Designing a minibinder against PurS

The target is the bacterial phosphoribosylformylglycinamidine synthase subunit PurS: MPKVTVLVRLKASLDDAQGRVVERALRQLGFESVHKVRIGKLIELWLDDMLSPDQARQQAEQMCRQLLANPVVEEFEVRVG

The starting minibinder is: SDADLVMTDDERRLLRPPAGEAIVEEFERMFALLREQGPALPPGDRREAISNALKKRRIVLRAARAAQ

This is the structural model for those sequences.
């Protein structure tokens, strides 16, 4: 049963409002070395055993394009296993 | 228009079973980003990003209704 891990984040050119709030909070707590925070999603999928690793990757990438990410403003990374 | 970038009260109720609150927040985060930063995108990209976000809302709402 292949496990697939998906990371989704805003493209670098876009401002991350949640990240800016967390950055400010971390600096207020005394972590003043923090210059930038960006926040994304980690999504774990367990797929059918009939899928090869290449098939699992390809299906997960389609899931990202169709549901898990907005490909115009987000990027995703798929890790099989 | 950006008027579609709003979750309705009915949509919030449908997506707020005990574990569903995070789903509403994710849509609201994306809608706010598209309202605030969408104008800086090329017009075609803006339309595609909005269309993508609304399509995903439709998919999730359909799945939530079927689970009732």
């Amino acid at each position: 049963m292949p496990k697939v891990t998906v990371l989704v984040r805003l493209k670098a050119s876009l401002d991350d409002a949640q990240g800016r709030v967390v950055e400010r909070a971390l600096r207020q707590l005394g972590f003043e070395s923090v210059h930038k925070v960006r926040i994304g999603k980690l999504i774990e999928l367990w797929l059918d055993d009939m899928l090869s690793p290449d098939q699992a990757r390809q299906q997960a990438e389609q899931m990202c394009r169709q549901l898990l990410a907005n490909p115009v403003v987000e990027e995703f990374e798929v890790r099989v296993g | 228009s950006d008027a579609d970038l709003v979750m309705t009260d009915d949509e919030r109720r449908l997506l707020r079973p005990p574990a569903g609150e995070a789903i509403v927040e994710e849509f609201e985060r994306m809608f706010a980003l598209l309202r605030e930063q969408g104008p800086a995108l090329p017009p075609g990209d803006r339309r595609e990003a909005i269309s993508n976000a609304l399509k995903k809302r439709r998919i999730v709402l359909r799945a939530a209704r079927a689970a009732q």

Every structure here is computed, and every verdict on binding is a prediction drawn from a modeled interface rather than a measurement.

What happens if the binder's Met30, in helix 2, changes to Gln, and Arg57, in helix 3, to Tyr? The pair is expected to hurt. Met30 rests against the target's Val73 and Glu74, whereas Gln30 leaves Val73 and hydrogen bonds to Asn70 and Glu74. Neither residue at position 57 keeps in touch with the target, so the lost nonpolar contact may be the cost.

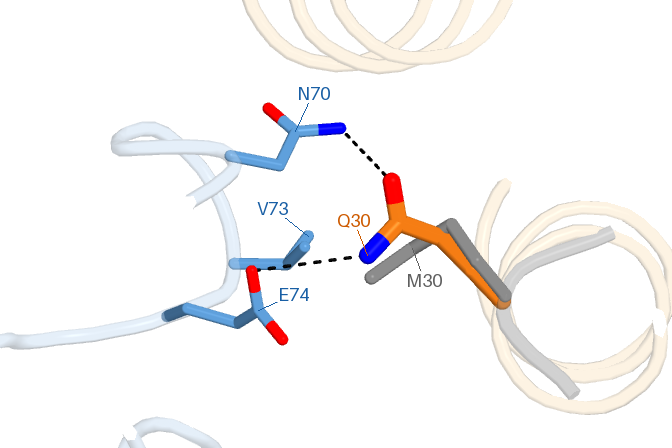
Met30 to Gln, with the old side chain gray, the new one orange, and the target's Asn70, Val73 and Glu74 blue. These views use one predicted model apiece and draw its polar contacts as dashes; the text counts only contacts that most of the models share.

Does reversing a charge in the binder's helix 1, Arg13 to Glu, matter? It is expected to make little difference. Neither side chain has a lasting contact with the target, which probably explains the indifference. The starting design remains the parent sequence, the running best on which each step is built.

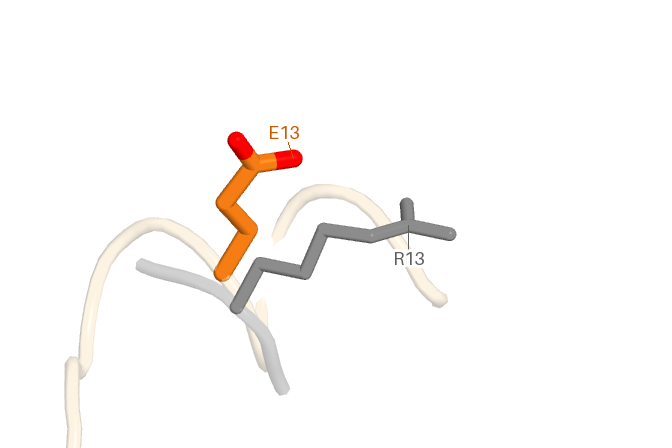
Arg13 to Glu, with no target residue near enough to draw.

How does helix 2 take Glu26 to Gln together with Met30 to Tyr? This step is expected to hurt badly. Glu26 lies against the target's Lys41, which Gln26 only grazes. Tyr30 meets the target's Asn70 and Glu74 but gives up Val73, and the binder's Leu33 loses the target's Leu10. The bulky ring may disturb the local fit, though the two substitutions cannot be judged separately.

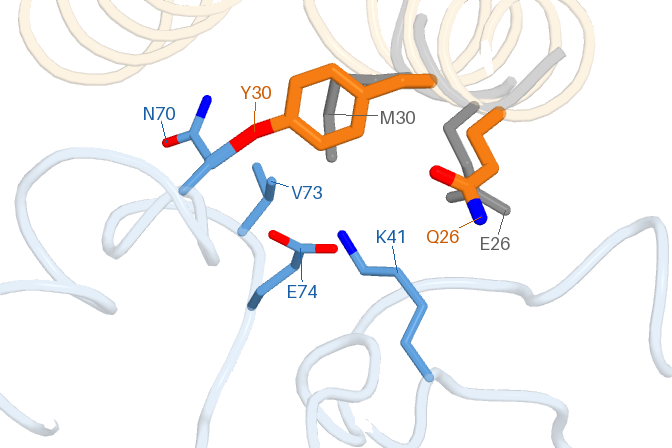
Glu26 to Gln and Met30 to Tyr, with the target's Lys41, Asn70, Val73 and Glu74.

What of Arg29 to Asn in helix 2, with Ala49 to Glu in helix 3? These are expected to hurt severely. In the parent sequence, Arg29 forms a salt bridge with the target's Asp16 and hydrogen bonds to Gln18 and the Ile39 backbone. Ala49 sits against the target's Val72 and bonds through its own backbone to Asn70. The variant cannot be placed reliably, so its contacts are unknown, but a charged glutamate might fit poorly in the alanine's place.

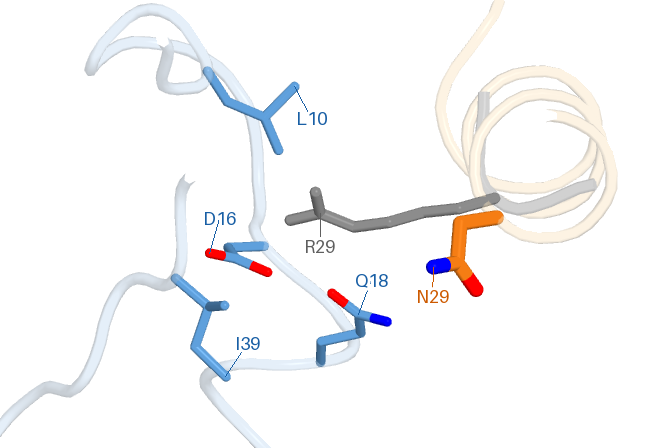
Arg29 to Asn, overlaid on the parent sequence's pose, with the target's Leu10, Asp16, Gln18 and Ile39.

What if two side chains are trimmed, Leu34 to Ala in helix 2 and Glu48 to Ala in helix 3? Trimming them is expected to hurt. Position 34 loses its faint touch on the target's Asn70 and Val73, and position 48 nearly lets go of Val72. The binder's Arg29 also trades its polar bonds for a salt bridge with the target's Glu74, close to the like-charged Lys41. Thinner packing and this rearrangement could both contribute.

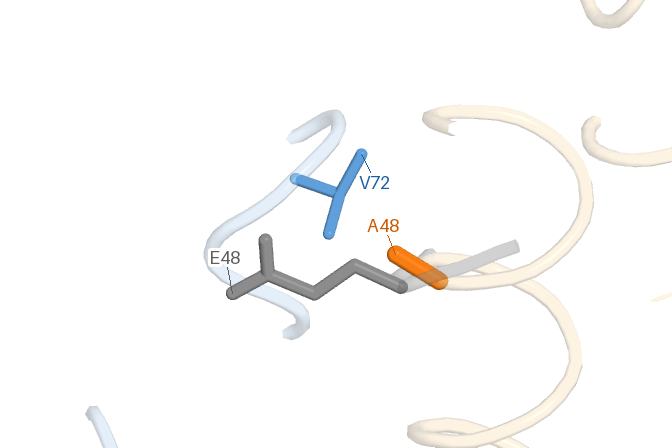
Glu48 to Ala beside the target's Val72.

How does helix 3 fare with Asp45 to Asn and Lys56 to Asn? Predicted binding stays about level. Asn45 keeps the contact with the target's Val72, while Asn56 stays against the target's Leu67 and adds hydrogen bonds to the backbone of Leu67 and Ala69. The binder's Asn52 and Lys55 gain hydrogen bonds too. Such bonds may only repay the cost of taking polar groups out of water.

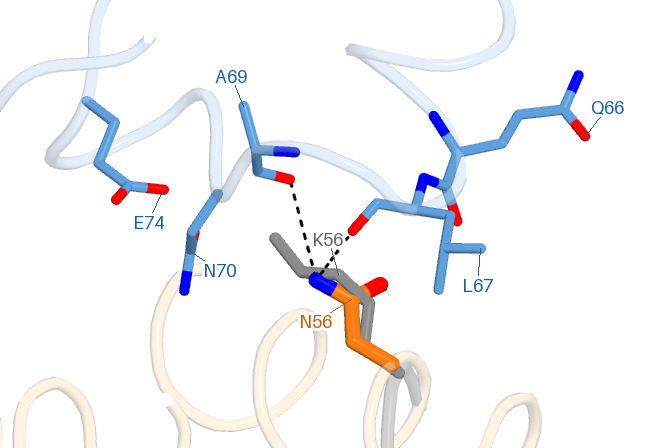
Lys56 to Asn among the target's Gln66, Leu67, Ala69, Asn70 and Glu74.

What does shortening Glu26 to Asp in helix 2 do? The substitution is expected to help. Glutamate merely leans on the target's Lys41, a strand residue, but aspartate forms a salt bridge with it. The binder's Asn52 also gains a hydrogen bond to the target's Asn70. The shorter side chain seems to put the same negative charge in a better place, and Asp26 joins the parent sequence.

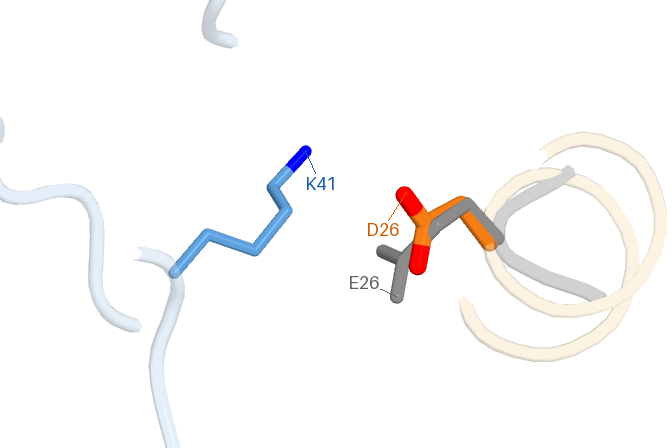
Glu26 to Asp beside the target's Lys41.

And what about lengthening Val60 to Met in helix 3? This is expected to hurt. Valine hardly reaches the target's Leu67, while methionine settles against it. Two nonpolar side chains usually suit each other, so the contacts do not explain the result. The parent sequence keeps valine.

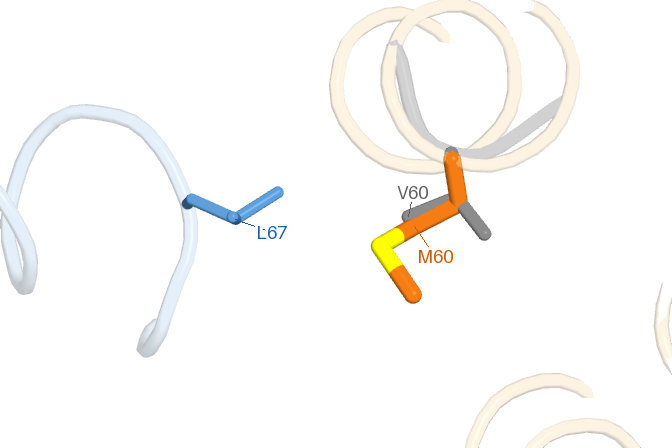
Val60 to Met beside the target's Leu67.

What follows from Leu33 to Arg in helix 2, with Ala53 to Ser in helix 3? The combination is expected to hurt a great deal. Leu33 nestles against the target's Leu10 and Val73, and Ala53 brushes the target's Asn70. No trustworthy arrangement emerges for the variant. Putting a charge against that nonpolar patch is a plausible cause, although the serine may share responsibility.

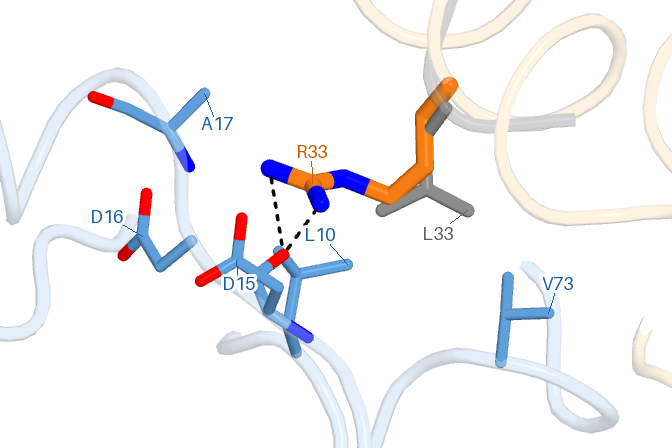
Leu33 to Arg, with the target's Leu10, Asp15, Asp16, Ala17 and Val73.

How does Arg29 to Ser combine with Val60 to Met? Together they are expected to hurt. Serine keeps none of the arginine's contacts with the target's Asp16, Gln18 and Ile39, while Met60 again lies against the target's Leu67. Because the methionine alone is already unfavorable, the setback cannot be assigned to serine.

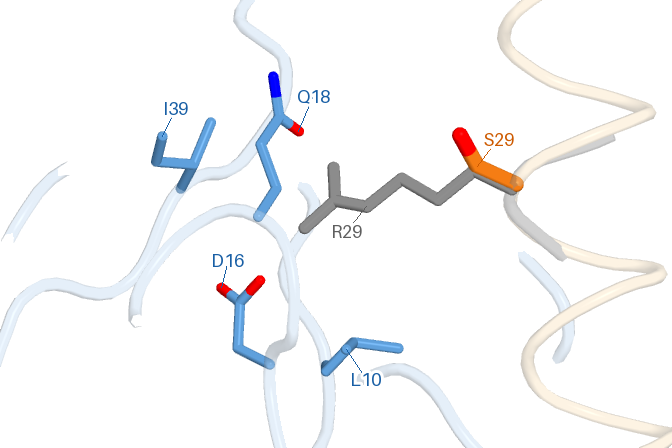
Arg29 to Ser, with the target's Leu10, Asp16, Gln18 and Ile39.

What if Val60 to Met comes with Pro17 to Glu in helix 1? This pairing is expected to help, and both substitutions enter the parent sequence. Met60 again turns a faint touch on the target's Leu67 into close packing, while neither residue at position 17 holds a target contact. Comparison with Met60 alone points to Glu17 as the difference. The contacts do not say why, though replacing a rigid proline could alter the binder's own fold.

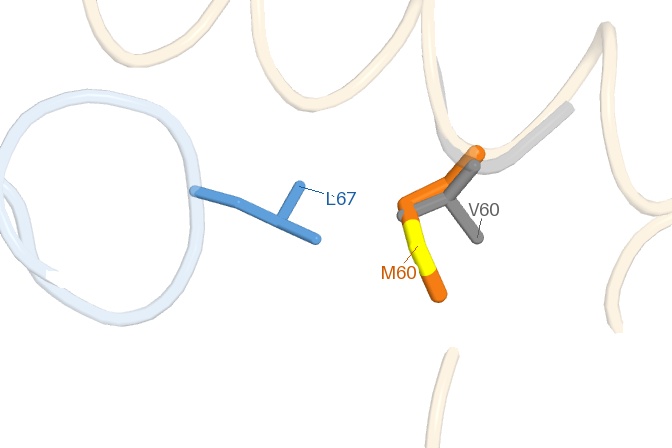
Val60 to Met, shown with the target's Leu67.

Where do Pro18 to Asn in helix 1 and Arg57 to Tyr in helix 3 lead? They are expected to help, and both are carried forward. Neither position engages the target steadily, before or after. Elsewhere, the binder's Lys56 gains contact with the target's Ala69, while its Arg29 loses the polar bonds to the target's Asp16, Gln18 and Ile39. The benefit appears indirect, and neither substitution can claim it alone.

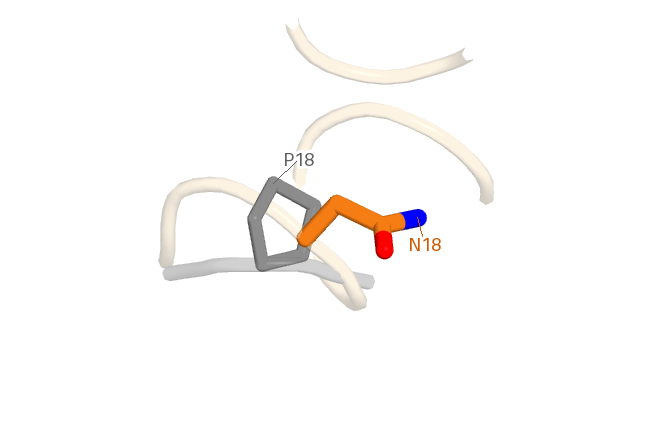
Pro18 to Asn, with no target residue within drawing range.

What comes of Met30 to Pro in helix 2, with Leu41 to Phe in the binder's following loop? This step is expected to hurt sharply. Pro30 only skims the target's Asn70 and Val73, giving up methionine's packing on Val73 and Glu74, and proline tends to disrupt a helix. Phe41 presses on the target's Leu14 and Val73, where leucine just grazes Val73. Either change could be responsible.

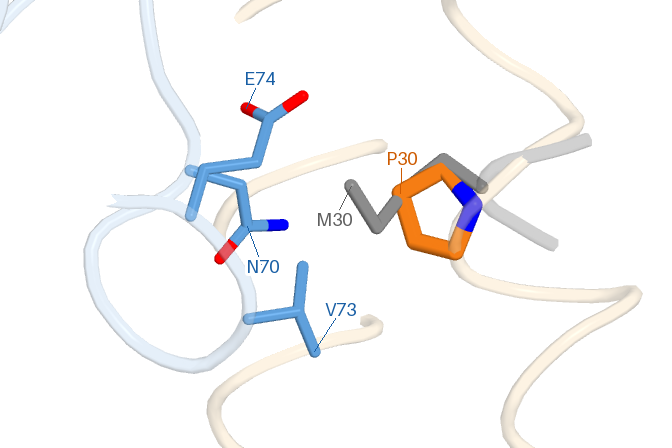
Met30 to Pro, with the target's Asn70, Val73 and Glu74.

How about Leu41 to Tyr in that loop, alongside Glu48 to His in helix 3? These too are expected to hurt greatly. Tyr41 reaches the target's Leu14 and Val72, and His48 preserves the glutamate's contact with Val72. However, the binder's Asp45 comes off Val72, and its Asn52 loses the hydrogen bond to the target's Asn70. The rings may make room for themselves at their neighbors' expense.

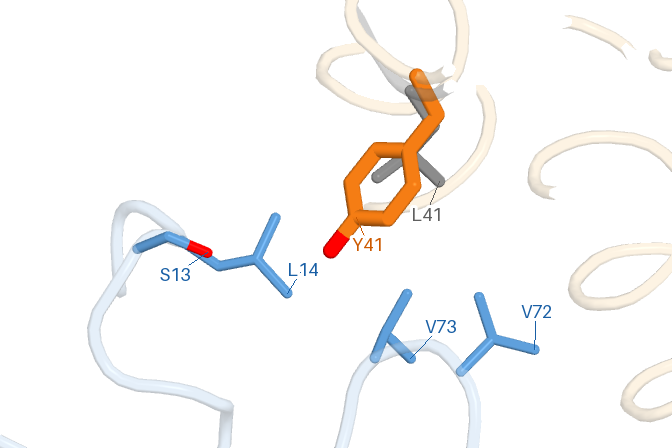
Leu41 to Tyr among the target's Ser13, Leu14, Val72 and Val73.

What is the effect of Leu33 to Val in helix 2 with Asp45 to Gln in helix 3? Little change is expected, so the parent sequence stands. Val33 keeps the target's Leu10 but loses Val73, and Gln45 loosens the contact with the target's Val72. Meanwhile the binder's Arg29 regains its bonds to the target's Asp16 and Gln18, and Asp26 settles against the target's Lys41. Gains and losses may cancel.

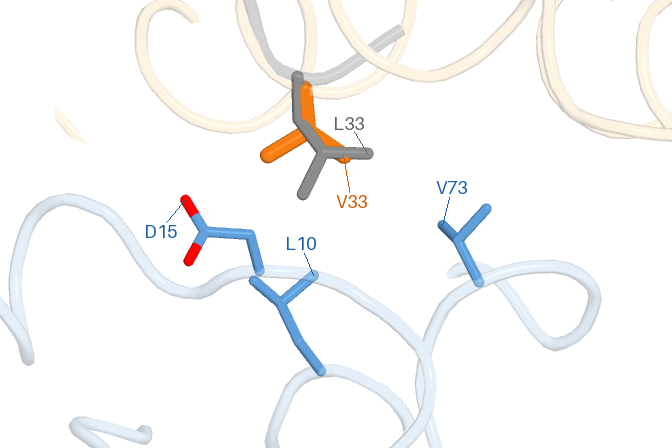
Leu33 to Val, with the target's Leu10, Asp15 and Val73.

What does Met30 to Asn do by itself? It is expected to hurt. The short, polar asparagine loses the target's Val73 and scarcely reaches Glu74. The binder's Arg29 recovers its polar bonds, apparently without making up the difference. This single substitution supports the idea that position 30 needs a long, flexible, nonpolar side chain.

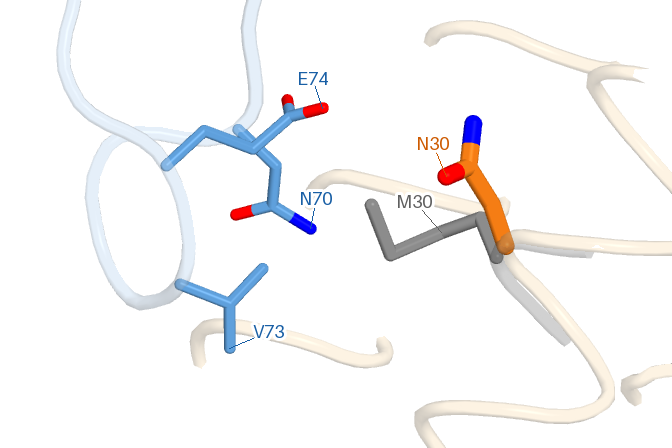
Met30 to Asn, with the target's Asn70, Val73 and Glu74.

How does the binder's loop respond to Leu41 to Val alone? The substitution is expected to hurt heavily. Leucine lightly touches the target's Val73, and valine lightly touches Leu14 and Val73, while the binder's Arg29 slips off the target's Gln18. These small shifts do not account for so large an effect. Leucine's shape may support the loop between helices 2 and 3, which would also fit the results with Phe and Tyr.

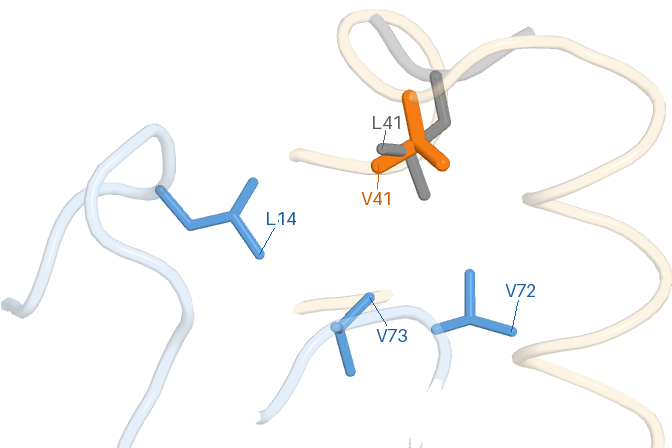
Leu41 to Val, with the target's Leu14, Val72 and Val73.

What happens with Asn52 to His and Ala53 to Ile, neighbors in helix 3? They are expected to hurt. His52 exchanges the hydrogen bond to the target's Asn70 for bonds to the backbone of Arg65 and Ala69, and rests on Asn70 and Pro71. Ile53, like alanine, only brushes Asn70. The binder's Asp45, Lys56 and Met60 lose the target's Val72, Ala69 and Leu67, respectively, suggesting that the added bulk shifts the helix.

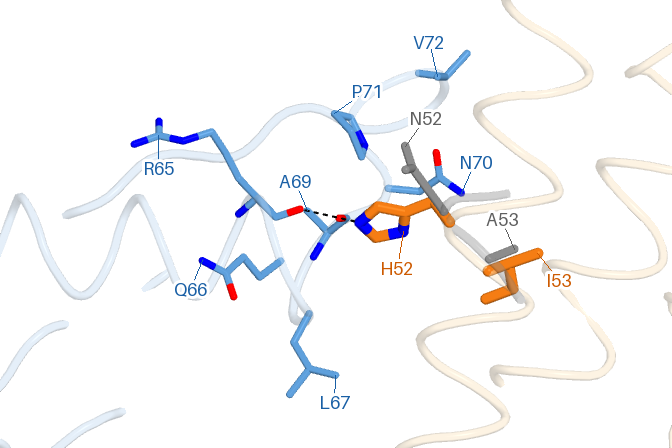
Asn52 to His and Ala53 to Ile, with target residues including Arg65, Leu67, Ala69, Asn70 and Pro71.

And how does Arg29 to Gln fare in helix 2? It is expected neither to help nor to hurt appreciably, and is not kept. In this parent sequence Arg29 simply leans on the target's Gln18. Glutamine weakens that contact, while the binder's Asp26 gains packing against the target's Lys41. With the arginine's polar bonds already absent, there may be little to lose.

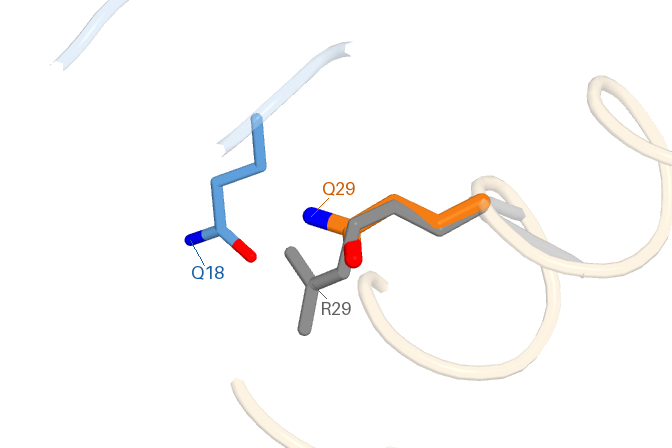
Arg29 to Gln beside the target's Gln18.

The best design carries Pro17 to Glu, Pro18 to Asn, Glu26 to Asp, Arg57 to Tyr and Val60 to Met. It is predicted to bind far better than the start, with a confidently modeled interface, and its sequence is: SDADLVMTDDERRLLRENAGEAIVEDFERMFALLREQGPALPPGDRREAISNALKKYRIMLRAARAAQ

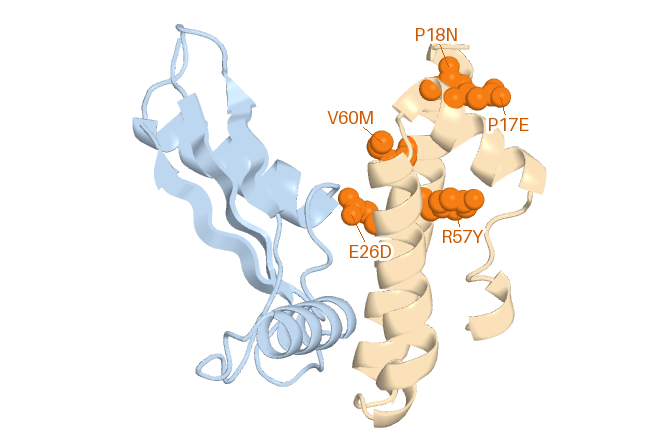
The final complex, with the target pale blue, the binder pale orange, and side chains that differ from the start as orange spheres.

What, then, does PurS want from a binder? On helix 2, the predictions favor a short acid at position 26 to pair with the target's Lys41, methionine at 30 against Val73 and Glu74, and an aliphatic side chain at 33 against Leu10. The binder's Gln37, never varied, bonds to the backbone of the target's Asp15. Position 29 accepts Arg or Gln in the best design.

Along helix 3, the favored design keeps a small Ala49 and a hydrogen-bonding Asn52 at the target's Asn70, with Asp45 and Glu48 against the target's Val72. The binder's Lys56, Ile59 and Met60 cover the target's Leu67, although Met60 is favored only in company with Glu17. Positions with little or no contact matter as well: the predictions favor leucine at binder position 41, and both steps that replace a helix 1 proline, each alongside another substitution.

The predictions disfavor variants with polar, aromatic or proline residues at 30, charges at 33 or 49, alanines at both 34 and 48, or extra bulk at 52 and 53, though most of that evidence comes from paired substitutions. They tend to favor preserving the nonpolar fit, and an added contact or hydrogen bond is no assurance of better predicted binding.